Mutating an antibody against a bacterial cupin

The target was a bacterial cupin domain-containing protein.

Target sequence: MGSRFVMKDEVETTSFDWGTAGMRGAPTSTGCESYVVMDVELAPGFAHAFHKHPEQDEMIIVKQGRIVQWLDDDKAELGPGDSVHIDRDVVHGSYNDFDEPAHLQVVLAPAHGEGGYTAVDVSAEDPWASKR

Starting antibody Fv: VH: EVQLVESGGGLVQPGRSLRLSCTASGFTFSDYWMDWVRQAPGKGLEWVAEIRSKSHNYHTEYAESVKGRFTISRDDSKSIVYLQMNSLRTEDTALYYCTREIILDGNYAVFRGLEVWGKGTTVTVSS VL: DIQMTQSPSSVSASVGDRVTITCRASQSVYMGLNWYQQKPGKAPKLLIYKASTLQSGVPSRFSGSGSGTDFTLTISSLQPEDFASYFCQQTGEYPWTFGGGTKVEME

Predicted structure:
Amino acid sequence: MGSRFVMKDEVETTSFDWGTAGMRGAPTSTGCESYVVMDVELAPGFAHAFHKHPEQDEMIIVKQGRIVQWLDDDKAELGPGDSVHIDRDVVHGSYNDFDEPAHLQVVLAPAHGEGGYTAVDVSAEDPWASKR
Amino acid sequence: EVQLVESGGGLVQPGRSLRLSCTASGFTFSDYWMDWVRQAPGKGLEWVAEIRSKSHNYHTEYAESVKGRFTISRDDSKSIVYLQMNSLRTEDTALYYCTREIILDGNYAVFRGLEVWGKGTTVTVSS
Amino acid sequence: DIQMTQSPSSVSASVGDRVTITCRASQSVYMGLNWYQQKPGKAPKLLIYKASTLQSGVPSRFSGSGSGTDFTLTISSLQPEDFASYFCQQTGEYPWTFGGGTKVEME
Repeated sequence: MGSRFVMKDEVETTSFDWGTAGMRGAPTSTGCESYVVMDVELAPGFAHAFHKHPEQDEMIIVKQGRIVQWLDDDKAELGPGDSVHIDRDVVHGSYNDFDEPAHLQVVLAPAHGEGGYTAVDVSAEDPWASKR
Repeated sequence: EVQLVESGGGLVQPGRSLRLSCTASGFTFSDYWMDWVRQAPGKGLEWVAEIRSKSHNYHTEYAESVKGRFTISRDDSKSIVYLQMNSLRTEDTALYYCTREIILDGNYAVFRGLEVWGKGTTVTVSS
Repeated sequence: DIQMTQSPSSVSASVGDRVTITCRASQSVYMGLNWYQQKPGKAPKLLIYKASTLQSGVPSRFSGSGSGTDFTLTISSLQPEDFASYFCQQTGEYPWTFGGGTKVEME
């Protein structure tokens, strides 16, 4: 662990119902505990539904495609170059309501939990279940 | 073969109650979200209510016109979805369809659709 | 509530005709738009979901297009079994709402 180059094809990806995530930087790879950087793909018609990170602030940057991004009960469409800052413990969700893949870069700070990432799914709880 | 069979319709007076049942067969009922849709005679379609699966806490949603009067519920062990209709009004007169939503691969898919429909059961509210 | 304005309310057509039905939402529903066919005395049948995806078993003469607020169902060459009523439905926001319907009838 320590200072190192991380090449695009060295980023290991994990598949989820809603798409893929690749850990570009995390305690288990770079040893950095100050932040986590993930590469995320949301397939057309899928989402990372309403959740929160109790101990981590987050920034999501749209690199390609579009998403409908929720912050609590507010929302906006984000396209390439747009971003959102999310304070810790704030409920949010990223929804690909469009017909092309969305590619996101996600930063969480600090690293927290196993692998540096912790999420609490609230998508089945009110009022979030009623929104999406 | 996949089937939805509604029952419990009939003629009732305004202010009375009625309970509709929808018996499902030919699929894993507990995996699916279920809806009721109604159609007044010679009219278009109106969505009435939705109930989600157990993995989504059996979350329910209602059209504003029925909220507080109608209750959707399900019994996964019997593969039945219910619609309890209280304080019935003449404008509730319709053919009531039970429907099954599309399952898309993975949780939290954003696109929805009413894939399977029953033949409906008629509710007439008249004095 | 999102209102769905469907037009025309009826169309007279012949076998082989191209038929176009439109649906407009009062606010964006993104790709959350479905199309249903209903024949007299029958339950509706899902034709198209997420604006343009044909349901399994639906003939390729049916197509859907649009996003946001303006949507179109096209029947490229009308067949005898296509004389029916057609409804759009939005799933962008609760409550789900339907258009008023379009009756396609024999000329």

All structures and binding effects described here were predicted by computation, and none were measured.

The first mutant was L:G32L (H: and L: mark the antibody's heavy and light chains, target residues have no prefix, and each chain is numbered sequentially). This CDR-L1 glycine had no stable contact with the target. The mutant's predicted grip tightened, and it became the parent sequence. The leucine rested against D97, probably filling space that glycine left empty. Elsewhere, H:Y108 traded its hydrogen bond to D121 for a backbone-to-backbone bond with A47.

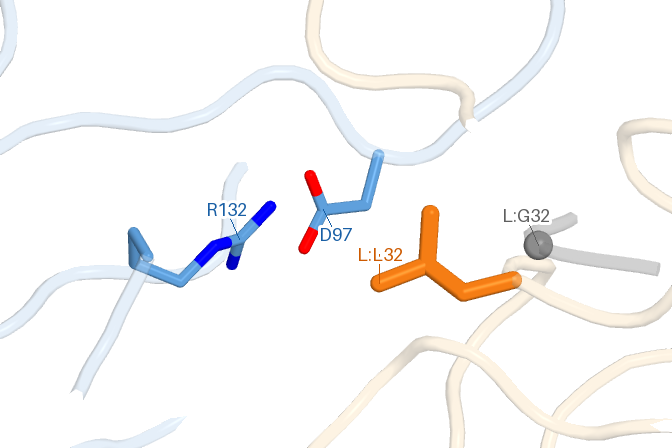
L:G32L, with the old residue in gray, the new one in orange, and target residues D97 and R132 in blue. Only one of the repeated predictions is pictured each time, with dashes for its possible hydrogen bonds; the description keeps to bonds found in a majority of the models.

H:R52K changed a CDR-H2 arginine that hydrogen-bonded to the backbone of A129 and R132. This mutant was predicted to bind more loosely than the parent sequence. Lysine held A129 but lost R132, although H:H59 gained a hydrogen bond to D126. Arginine's broad guanidinium group can probably bridge backbone carbonyls that a single amine cannot.

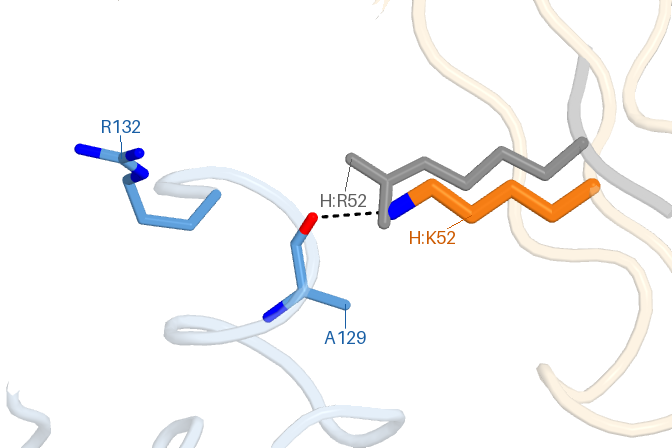
H:R52K with target residues A129 and R132.

L:M31K replaced a CDR-L1 methionine lying against F98 and D99. The mutation compromised predicted affinity. Yet lysine kept both neighbors, added packing and a backbone hydrogen bond with D97, and formed a salt bridge with D99. These contacts did not explain the loss, though partly burying a charge may have cost more than the salt bridge returned.

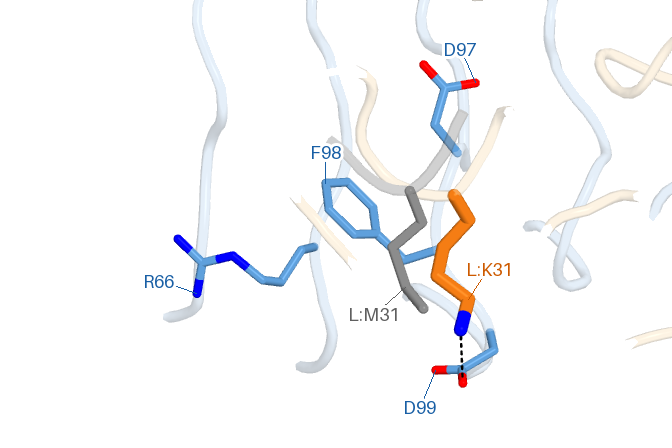
L:M31K with target residues R66, D97, F98 and D99.

H:F111Y added a hydroxyl to a CDR-H3 phenylalanine that touched G45 and D97. The modelled grip on the target loosened. Tyrosine lay against G45 and F46 instead, suggesting that the hydroxyl shifted the ring, but the contacts offered no clear reason for the drop.

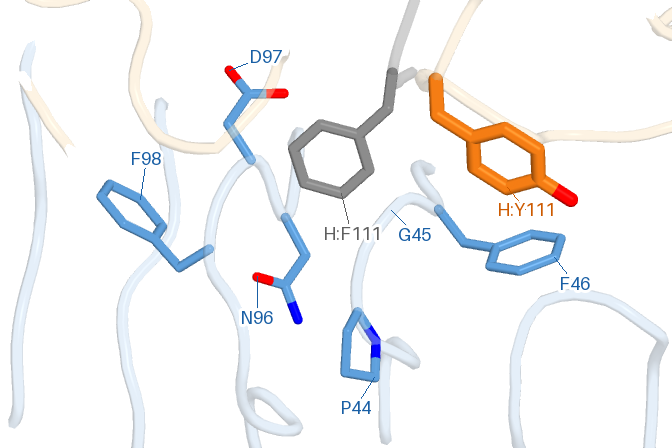
H:F111Y with nearby target residues, including G45, F46 and D97.

H:F111E/L:Y30W changed the same phenylalanine along with a CDR-L1 tyrosine that touched V68, D97 and F98. The pair was predicted to bind more tightly, and both mutations entered the parent sequence. Glutamate kept the G45 contact, while tryptophan covered V68, K75 and F98. The larger ring may have suited the hydrophobic side chains and the aliphatic stem of K75, but neither mutation was tested alone.

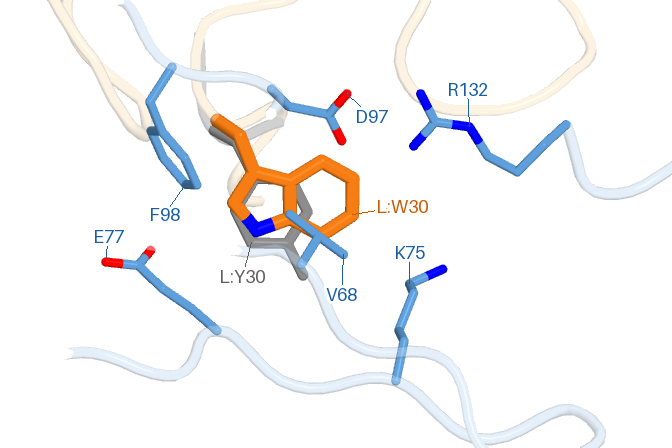
L:Y30W with nearby target residues, including V68, K75 and F98.

H:R52N put asparagine in place of the arginine bonded to the A129 and R132 backbone. The mutation weakened computed affinity. Asparagine made no lasting contact, and new packing elsewhere did not compensate. Together with the lysine mutant, this suggested that the site needed both arginine's reach and its forked tip.

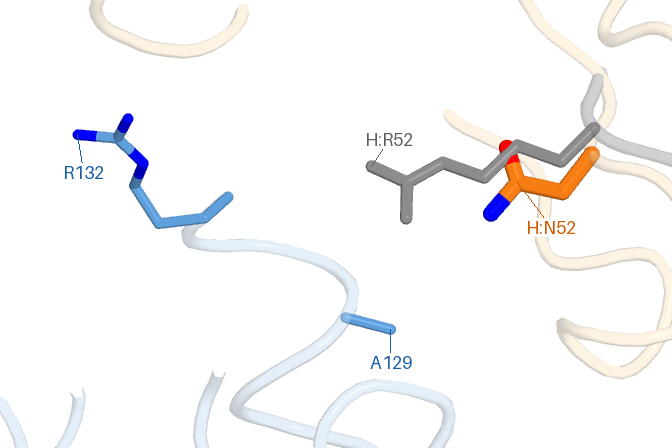
H:R52N with target residues A129 and R132.

H:V110L lengthened a CDR-H3 valine that nestled against A47 and Y95 and shared a backbone hydrogen bond with G45. The predicted grip loosened sharply. The mutant could not be placed reliably on the target, leaving its contacts unknown. With the two backbones so close, there may have been too little room for leucine.

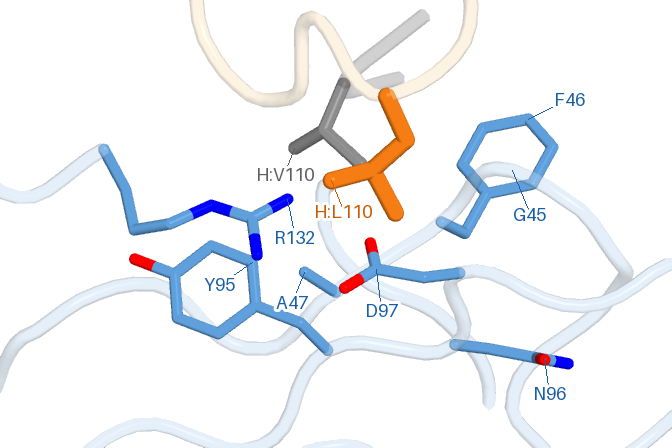
H:V110L with nearby target residues, including G45, A47 and Y95.

H:Y108W/L:W30Y enlarged a CDR-H3 tyrosine that touched D17 and W18 and bonded to the A47 backbone, and reverted the tryptophan lying on V68, K75 and F98. Predicted binding was looser than for the parent sequence. H:W108 kept the backbone bond and packed against W18, L42, A47 and H48. L:Y30 did not reach K75, and the salt bridge from L:E93 to K75 disappeared. Releasing that lysine may have hurt, though the two mutations' effects could not be separated.

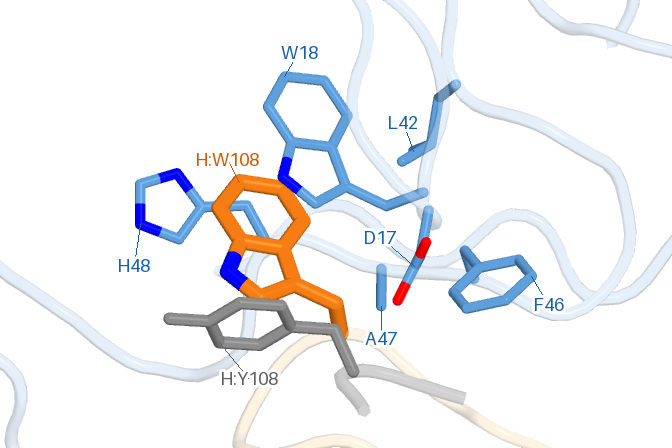
H:Y108W with nearby target residues, including W18, L42, A47 and H48.

H:N107L/L:L32Q altered a CDR-H3 asparagine that grazed D17 and F46, plus the leucine resting on D97. Together they severely compromised predicted affinity. H:L107 only brushed A49 and D121, while L:Q32 stayed against D97 and added a hydrogen bond to it. The contacts did not account for so large a loss. An exposed leucine or a partly buried amide could each have been costly.

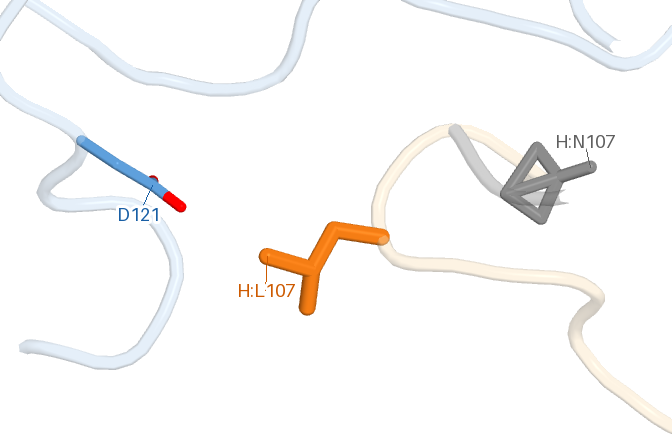
H:N107L with target residue D121, the old binder overlaid on the new pose.

L:L32F swapped the leucine beside D97 for an aromatic residue. The modelled grip became far looser. No trustworthy binding arrangement emerged, so the cause was uncertain. A space that favored leucine over glycine may have been too tight for a rigid ring.

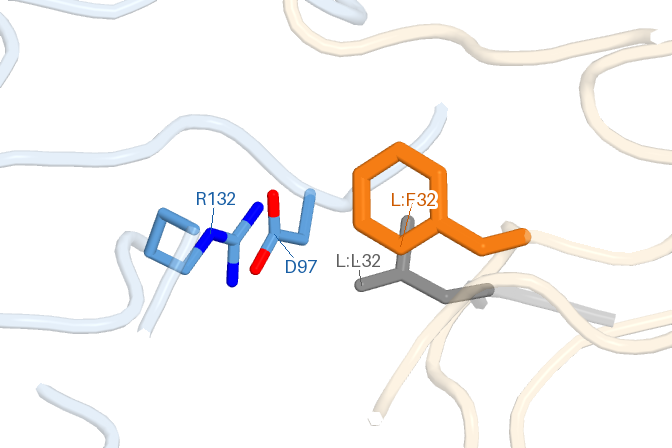
L:L32F with target residues D97 and R132.

H:H56R replaced a CDR-H2 histidine with no consistent target contact. The mutant was predicted to bind more tightly and became the parent sequence. Arginine hydrogen-bonded to both the backbone and the side chain of S123 and leaned on A124. Its length probably brought hydrogen bond donors to a loop that histidine could not hold.

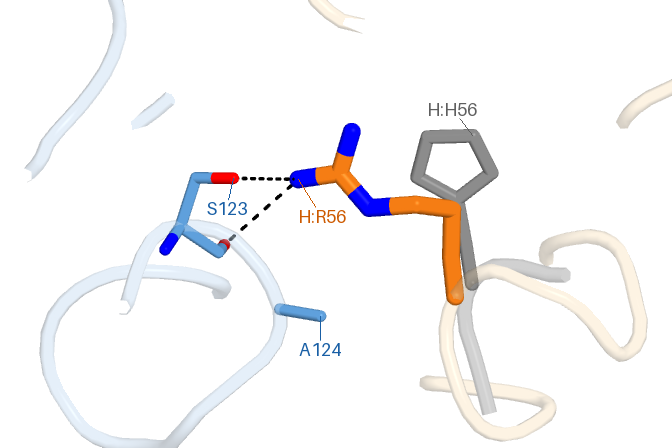
H:H56R with target residues S123 and A124.

H:N57T changed the neighboring asparagine, which hydrogen-bonded to the A124 backbone. The mutation left predicted affinity about the same and was not kept. Threonine lost the bond and only skimmed A124. That bond apparently contributed little, perhaps because H:R56 already secured the same loop.

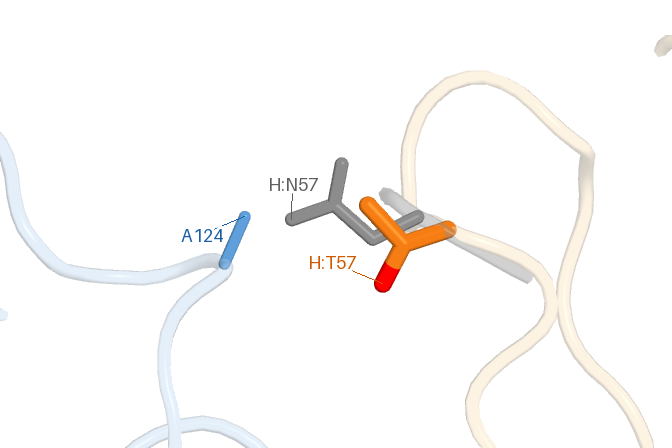
H:N57T with target residue A124.

H:Y108F removed the hydroxyl from the CDR-H3 tyrosine, which now lay against W18 and F46 with its backbone bonded to A47. The predicted grip neither tightened nor loosened appreciably, and the parent sequence kept tyrosine. Phenylalanine preserved all these contacts, suggesting that the ring and backbone did the work.

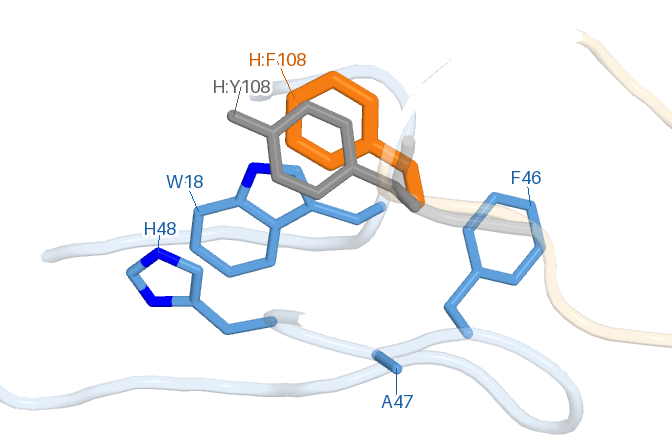
H:Y108F with target residues W18, F46, A47 and H48.

H:N107G/L:G92D replaced the CDR-H3 asparagine, now lightly touching A49, D121 and S123, and a CDR-L3 glycine with no stable target contact. This mutant was predicted to bind more loosely. H:G107 made no lasting contact, while L:D92 formed a salt bridge with K75. Extra flexibility in CDR-H3 or strain from losing glycine in CDR-L3 might have outweighed the new charge pair, but neither mutation was isolated.

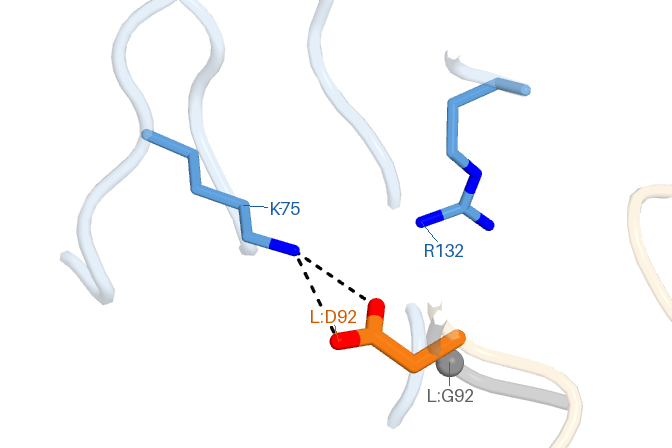
L:G92D with target residues K75 and R132.

The best design in the series carried H:H56R/H:F111E/L:Y30W/L:G32L. Its predicted binding was far better than that of the starting antibody, with moderate confidence in the modelled interface.

Final sequence: VH: EVQLVESGGGLVQPGRSLRLSCTASGFTFSDYWMDWVRQAPGKGLEWVAEIRSKSRNYHTEYAESVKGRFTISRDDSKSIVYLQMNSLRTEDTALYYCTREIILDGNYAVERGLEVWGKGTTVTVSS VL: DIQMTQSPSSVSASVGDRVTITCRASQSVWMLLNWYQQKPGKAPKLLIYKASTLQSGVPSRFSGSGSGTDFTLTISSLQPEDFASYFCQQTGEYPWTFGGGTKVEME

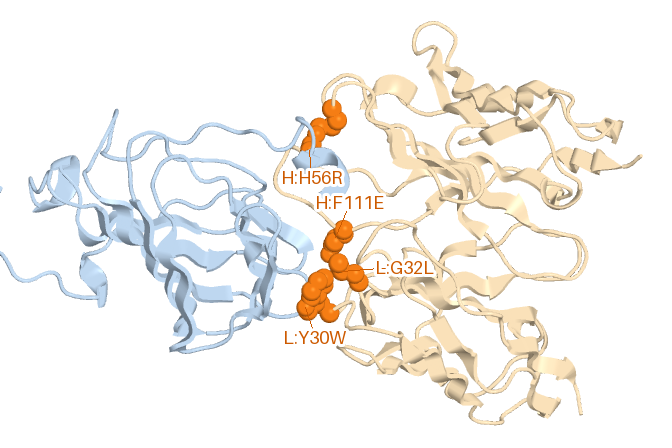
The whole final complex, with the target in pale blue, the binder in pale orange, and side chains that differ from the start as orange spheres.

Along the target's S123 to R132 stretch, the predictions favored long hydrogen bond donors: arginine at H:52 and H:56, with H:H59 and H:E61 bonding to S130 and H:57 tolerating threonine. On the G45 to A47 strand, they favored backbone pairing with CDR-H3, a tyrosine or phenylalanine ring at H:108, and a compact valine at H:110. Around V68, K75 and D97 to D99, they favored nonpolar packing from methionine at L:31, leucine at L:32 and tryptophan at L:30, the last in combination with glutamate at H:111.

The predictions argued most strongly against extra bulk at H:110 or an aromatic ring at L:32, and also against replacing H:R52, putting lysine at L:31 or putting tyrosine at H:111. A new salt bridge or hydrogen bond did not guarantee better predicted binding, and a side chain's fit to the available space appeared to matter more.